Q: What is the starting design, and how does it sit on its target?

The target, chorismate mutase from Photobacterium sanguinicancri: MTTYTSPASQDLFTAINLRLSFMKAVALYKATHHQPIEDPLREEIVLNKAKAEAIEKGLNPEQLESFFKAQIAVAKAIQYRHRADWLSLPSSSLPRDLQNDIHPTLITLGSSITEHIADYIRENRALTSSDFDAFNQTITTKHVTDRDKQLLFMALVAIKNND

The starting design, a 77-residue minibinder: DDEEEELEELAQEIFSFMVFNKDLSESDVAYLIRAFKRLAGHPQGRSAARIARRLLYDIVEKNGDSELAREVRRHIR

The two are predicted to dock like this:
């Protein structure tokens, strides 16, 4: 029995890591503009889009939604952790535009993640616990904890086809 | 650390660039080739390198035997 992780799962894990990595730029913008990290209206838009895309791609929409909820929760935690760092070590960087640069990019990246999940499952492959080591090695974004990775991976492997 | 941060920011720029620059110029492609080479051999750049490489492969697929496609093939094997 092989423990080899396929290139397709690596592409998925890479996309997840990239999405998480944008949270530093989001946090910097929000810190600079005195905006709260929580944005419930935006979060609802993200979740509704994930559900709609799940239906389009033949995935269970509630399971994909639960995964995106986990991503949002970890994303907010990353943002708070950067905010904490900046209390004692302020950033001098200029923030990227949230509405016209970061948000459209995150929308496209979210759709890419959903497409990778659908493609992976369509090939009759299910993620199992044996894929966790590759996932763990691929998620290198600062301020993602081991607990965060476990929560993300558990939600990811739960996603099934919409029978 | 500063090197990891720089590579992460480069990865973000590559993806944002692709999102907003769908009609890639020769200079855009040259930038992607350089970014791919910088990221490909570095553990912290591996995820970004995969994304840059996929964009470059898409260019090859869409452009067949063009000079642009041949240039990309020379650099991303």
């Amino acid at each position: 029995m092989t423990t080899y992780t396929s290139p397709a799962s690596q592409d998925l894990f890479t996309a997840i890591n990239l999405r998480l990595s944008f949270m530093k730029a989001v946090a910097l913008y929000k810190a600079t503009h005195h905006q709260p990290i929580e944005d419930p209206l935006r979060e609802e838009i993200v979740l509704n889009k994930a559900k709609a895309e799940a239906i389009e791609k033949g995935l269970n929409p509630e399971q994909l939604e639960s995964f995106f909820k986990a991503q949002i929760a970890v994303a907010k935690a990353i943002q708070y952790r950067h905010r904490a760092d900046w209390l004692s070590l302020p950033s001098s960087s200029l923030p990227r535009d949230l509405q016209n640069d970061i948000h459209p990019t995150l929308i496209t990246l979210g759709s890419s993640i959903t497409e990778h999940i659908a493609d992976y499952i369509r090939e009759n492959r299910a993620l199992t616990s044996s894929d966790f080591d590759a996932f763990n090695q691929t998620i290198t974004t600062k301020h993602v904890t081991d607990r965060d990775k476990q929560l993300l991976f558990m939600a990811l492997v739960a996603i099934k086809n919409n029978d | 650390d500063d090197e990891e941060e720089e590579l992460e920011e480069l990865a973000q720029e590559i993806f944002s660039f692709m999102v907003f620059n769908k009609d890639l110029s020769e200079s855009d492609v040259a930038y992607l080739i350089r970014a791919f080479k910088r990221l490909a051999g570095h553990p912290q750049g591996r995820s970004a390198a995969r994304i840059a490489r996929r964009l470059l492969y898409d260019i090859v697929e869409k452009n067949g035997d063009s000079e642009l496609a041949r240039e990309v093939r020379r650099h991303i094997r």

A: All structures and binding effects here are computed predictions, not experimental measurements. The binder uses its first and third helices. On the first, F15 lies against target L18, T105 and L109, with V19 and F20 reaching the stretch from target D101 to T108. Binder Q12 hydrogen-bonds to target S21. On the third helix, S47 and I51 meet target T14, R50 meets target Q10, and R54 hydrogen-bonds to target H116.

Q: The first round edits the binder from F to A at position 15 and F to Y at position 20. What happens?

A: The pair is predicted to weaken binding. The variant has no reliable placement on the target. Alanine cannot fill the space F15 occupies beside target L18 and L109, a plausible cause, though tyrosine also adds a hydroxyl where F20 meets target D101 and P104. The starting design remains the parent, the design each new round builds on.

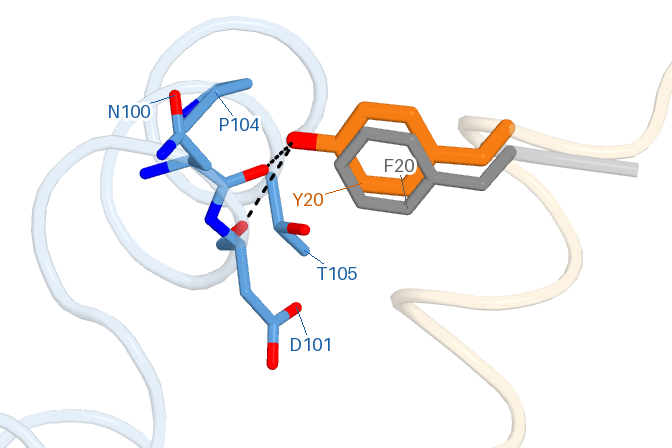
F to Y at position 20 near target D101 and P104, with the old side chain gray, the new one orange and target residues blue. These views use one predicted model apiece and draw its polar contacts as dashes; some don't hold up in repeat predictions, and the text doesn't count them.

Q: What about A to K at position 35?

A: Predicted affinity is essentially unchanged. This position on the second helix makes no lasting target contact with either side chain, and the edit is not kept.

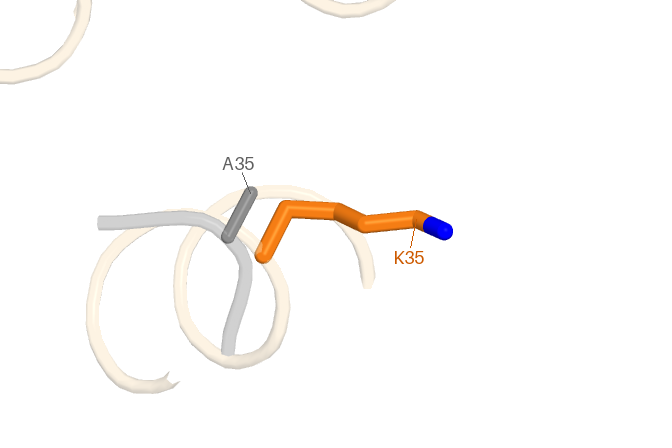
A to K at position 35, with no target residue close enough to draw.

Q: Next come E to R at position 8, A to V at 11, V to A at 19 and R to Y at 50. How do they fare?

A: Together they are expected to reduce affinity. In the parent these positions meet target S21, L18 (only faintly), T105 and T108, and Q10, respectively. The variant's placement is uncertain, so no single edit can be blamed, and all are dropped.

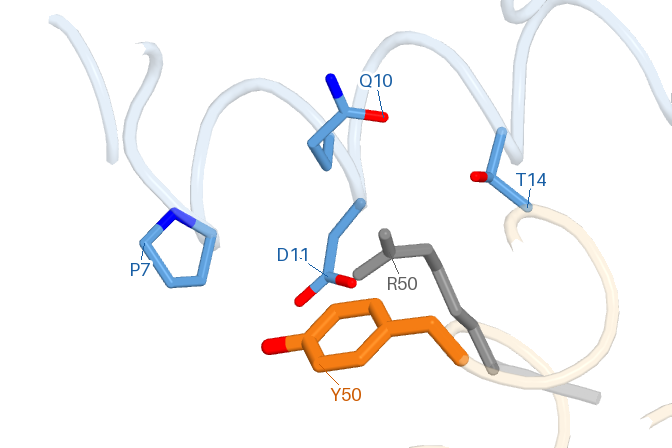
R to Y at position 50, overlaid on the parent's pose, near target Q10 and D11.

Q: And E to D at position 8 with F to W at 20?

A: This variant is predicted to bind more weakly and is set aside. Aspartate shortens the side chain resting on target S21, while tryptophan adds bulk by target D101 and P104. Either could matter, but no dependable pose shows which.

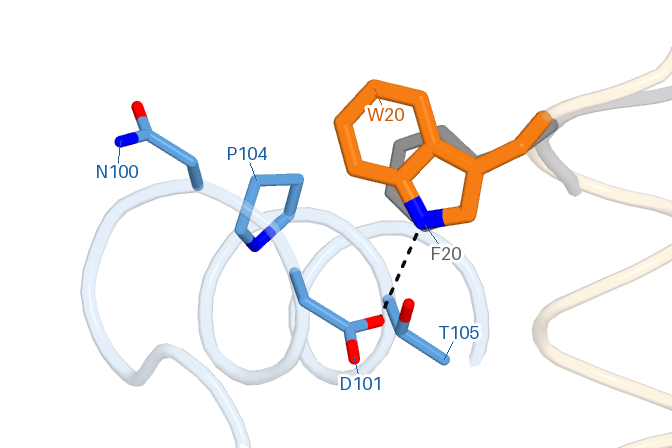
F to W at position 20, beside target D101 and P104.

Q: What follows from F to R at position 20 and L to Q at 55?

A: These edits are expected to enhance affinity, and the variant becomes the parent. R20 gives up phenylalanine's contact with target P104 but stays against D101, whose negative charge may suit arginine better. Q55 reaches target T108, where leucine had no steady contact. Either edit could be responsible.

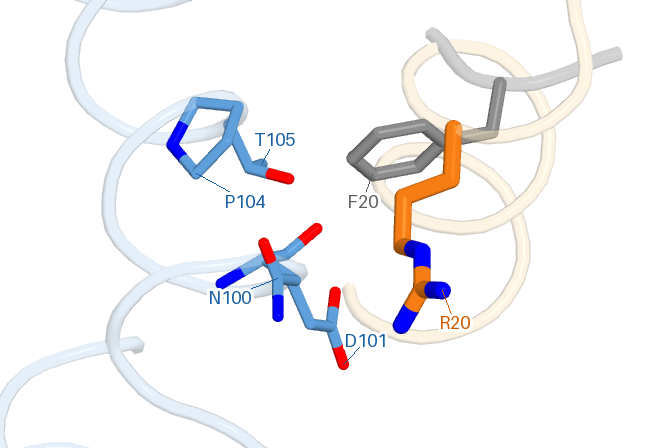
F to R at position 20, with target N100, D101 and P104.

Q: How about F to Y at position 15 and R to I at 50?

A: Binding is predicted to weaken, so the parent stays. Y15 keeps target L18, T105 and L109 but loses T108. R50 forms a salt bridge with target D11 in this parent, whereas uncharged I50 leaves the interface. Binder R54 pairs with D11 instead and releases target D119, which apparently does not make up the loss.

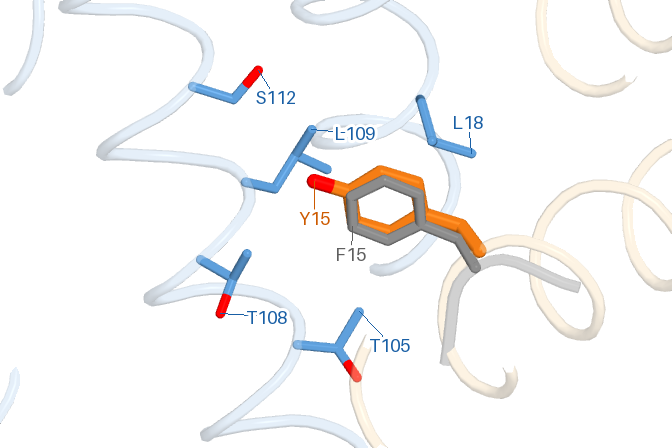
F to Y at position 15, among target L18, T105, T108 and L109.

Q: Suppose A goes to S at position 11 and R to S at 50?

A: The variant is expected to have reduced affinity and is dropped. Its pose is unresolved, but serine cannot replace R50's salt bridge with target D11. The other edit puts a polar group where alanine grazes hydrophobic target L18.

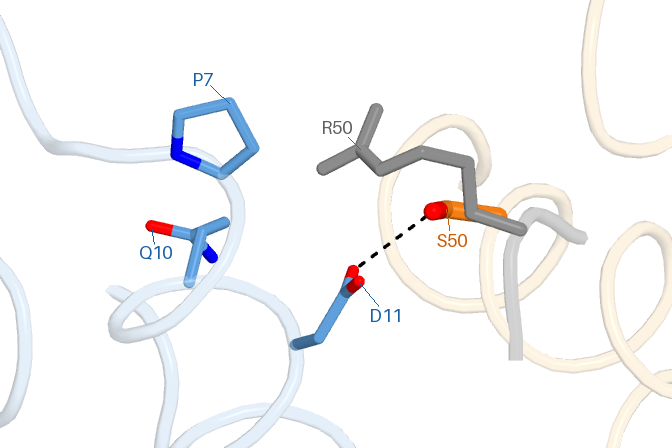
R to S at position 50, near target Q10 and D11.

Q: What about A to L at position 11 and R to P at 50?

A: This pair is predicted to weaken binding and is not kept. Binder L11 makes fuller contact with target L18 than alanine does, but P50 only brushes target S6 and D11. The salt bridge is gone, and proline may also distort the third helix.

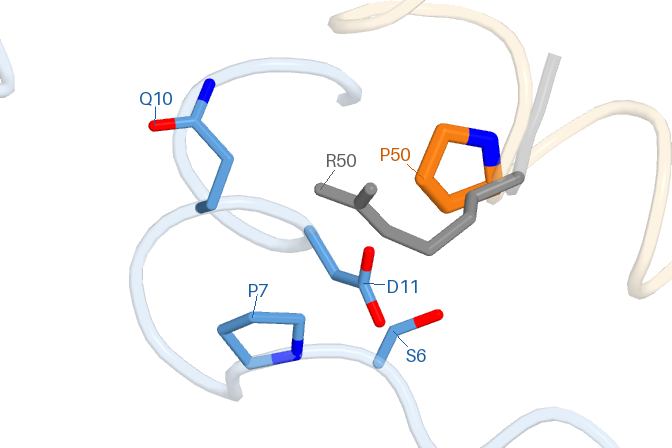
R to P at position 50, near target S6, P7 and D11.

Q: What does I to L at position 51 do?

A: It is predicted to strengthen binding, giving a new parent. Leucine keeps isoleucine's contacts with target T14 and A15 but loses D11, and binder R54 loses its salt bridge to target D119. The contacts do not explain the gain. Leucine branches farther from the backbone, so it may fit better or favor the helix.

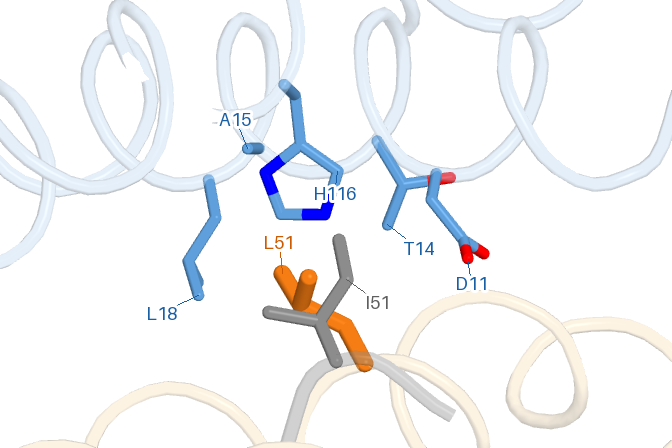
I to L at position 51, beside target D11, T14 and A15.

Q: And L to T at position 51?

A: The variant is predicted to bind much more weakly, with no trustworthy pose, so leucine stays. Threonine is shorter, more polar and branched close to the backbone, probably a poor match for the small nonpolar patch at target T14 and A15.

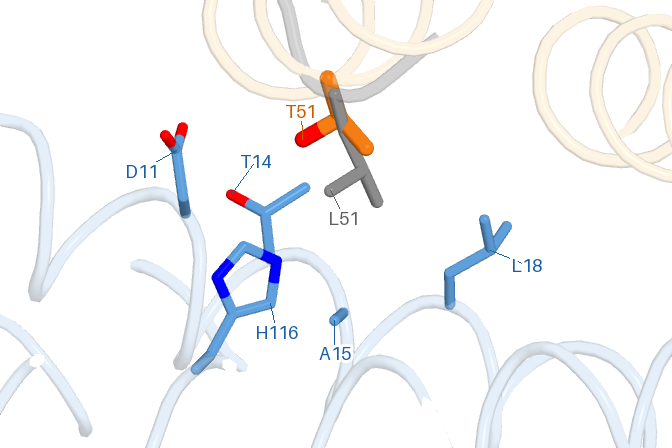
L to T at position 51, near target T14 and A15.

Q: What comes of S to N at position 47 with L to M at 51?

A: Affinity is expected to fall sharply, and neither edit is kept. N47 only skims target Q10 and T14, where serine rests on T14. M51 keeps target T14 and A15 and adds L18. Methionine's flexibility might carry a cost, but the contacts hardly account for so large a drop.

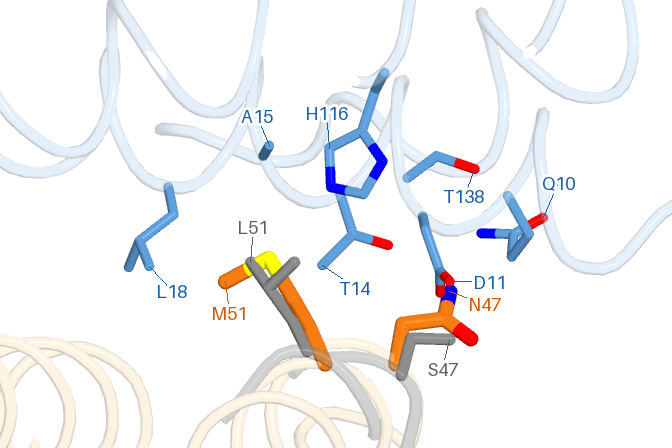
L to M at position 51 and S to N at 47, near target Q10, T14, A15 and L18.

Q: How does S to N at position 47 fare alongside R to K at 54?

A: This combination is predicted to bind more tightly and becomes the parent. N47 lies against target Q10 as well as T14. K54 preserves arginine's salt bridge with target D11, sits closely against it and adds a hydrogen bond to target H116. The credit cannot be divided, but asparagine's tolerance here casts suspicion on methionine in the previous round.

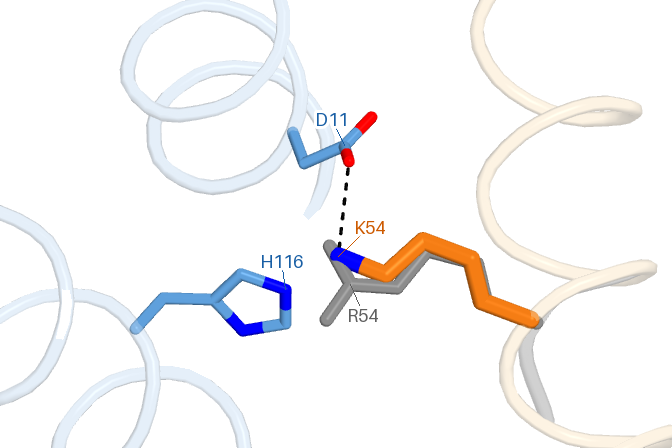
R to K at position 54, with target D11 and H116.

Q: What about D to H at position 58?

A: Predicted binding stays about the same. Neither side chain holds a contact with the target, and the parent is retained.

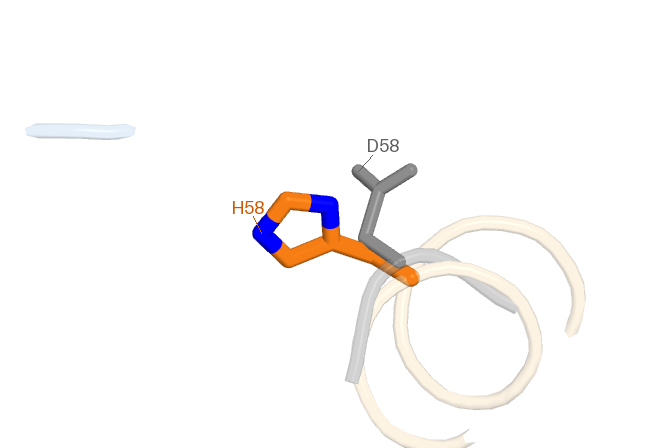
D to H at position 58, with no target residue within drawing range.

Q: Then V to L at position 19 and L to V at 51?

A: They are expected to reduce affinity greatly and are discarded. No clear pose emerges. Leucine may crowd target P104, T105 and T108, which V19 already touches. Valine at 51, short and branched like threonine, may fail to cover target T14 and A15.

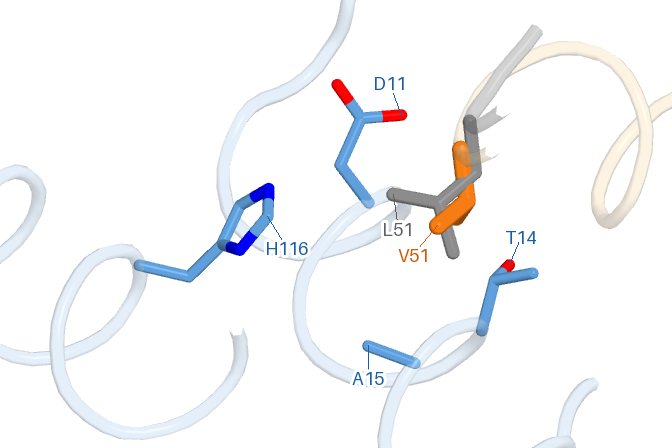
L to V at position 51, near target D11, T14 and A15.

Q: What of A to E at position 11, R to I at 20, R to Y at 46 and L to M at 51?

A: The set is predicted to weaken binding severely, so the parent stands. The pose is uncertain, but there are several suspects. Glutamate brings charge near target L18, isoleucine removes R20's salt bridge with target D101 in this parent, and methionine again displaces L51. Binder R46 has no stable contact to lose.

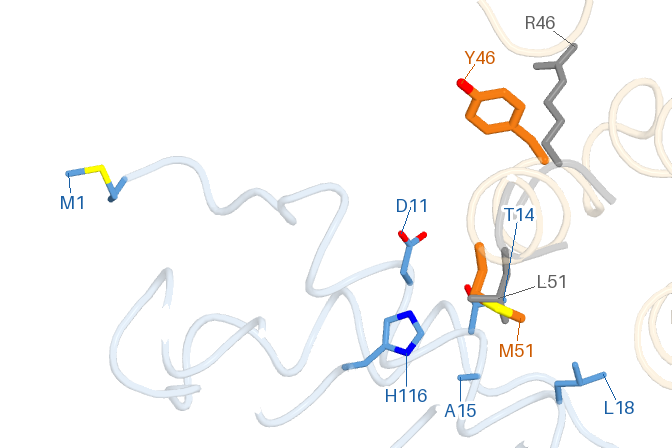
L to M at position 51 and R to Y at 46, with target residues including T14, A15 and L18.

Q: And V to A at position 19 with A to L at 48?

A: Little change in affinity is expected, and the pair is not adopted. A19 keeps target P104 and T105 but loses T108. L48 reaches target T14 and L18, where alanine only grazes T14, while binder R20 loses its salt bridge to target D101. The gains and losses may cancel.

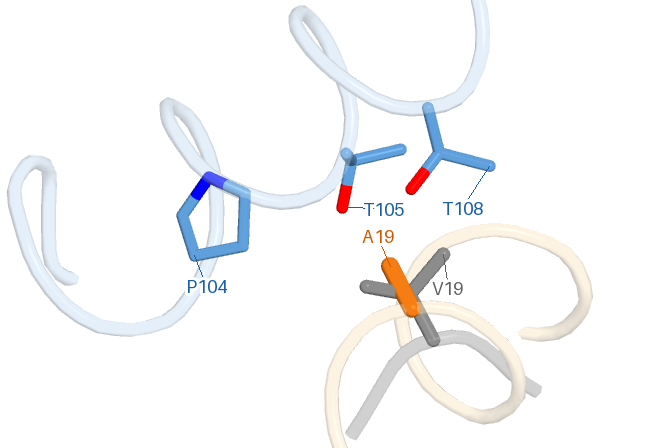
V to A at position 19, beside target P104, T105 and T108.

Q: What happens with F to W at position 15, V to A at 19, K to P at 22 and D to H at 58?

A: The variant is predicted to bind more tightly and takes over as the parent. W15 keeps phenylalanine's contacts with target L18 and L109 and extends to T108 and S112. A19 withdraws from target T108, perhaps making room for the larger ring. P22 lies in a binder loop without target contact, and H58 just brushes target E115. Tryptophan is a plausible contributor, but it is never tested alone.

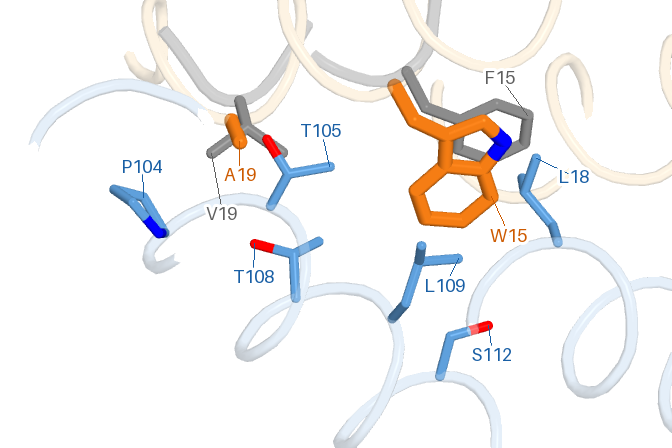
F to W at position 15 and V to A at 19, with target L18, T105, T108, L109 and S112.

Q: How about E to Q at position 13, S to E at 16, R to H at 20 and L to M at 51?

A: Binding is predicted to weaken greatly, and the edits are dropped. Position 13 stays out of contact. E16 trades serine's hydrogen bond to target D101 for a salt bridge with R96, and H20 leaves target D101 for the backbone of N100. M51 loses target D11, while binder K54 loses target H116. The new polar contacts apparently cannot offset these losses.

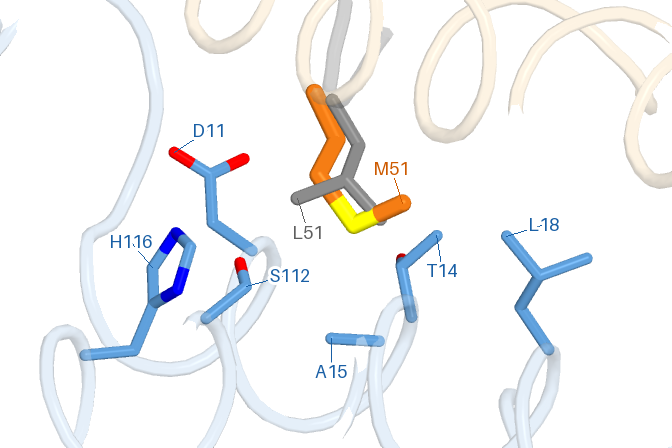
L to M at position 51, near target D11, T14, A15 and L18.

Q: Which design comes out best overall?

A: The parent established in round 17, which is predicted to bind far more tightly than the starting design, with a confidently modelled interface. It carries W15, A19, R20, P22, N47, L51, K54, Q55 and H58.

Its sequence: DDEEEELEELAQEIWSFMARNPDLSESDVAYLIRAFKRLAGHPQGRNAARLARKQLYHIVEKNGDSELAREVRRHIR

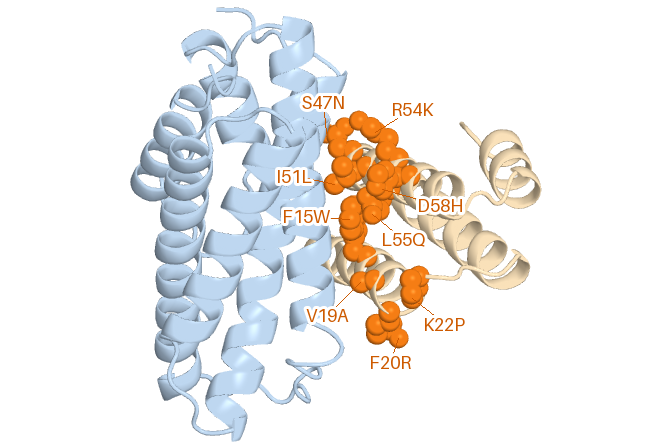
The final complex, with the target pale blue, the binder pale orange and side chains that differ from the start as orange spheres.

Q: What does this target want from a binder?

A: On the binder's first helix, the predictions favor a large aromatic at 15 against target L18, T108 and L109, with tryptophan working alongside a small residue at 19. They favor arginine at 20 beside target D101. Binder Q12 and S16 supply hydrogen bonds to target S21, R96 and D101.

On the third helix, they favor leucine at 51 over target T14 and A15, flanked by positive charges, R50 and K54, that pair with target D11. Binder N47 fits against target Q10.

The edits to avoid are short branched residues or methionine at 51, and loss of the charge at 50. Only the cases of isoleucine, leucine and threonine at 51 are compared in isolation, so the rest of this advice is inferred from combined edits. Lone edits at 35 and 58, which lack steady target contacts, make little predicted difference.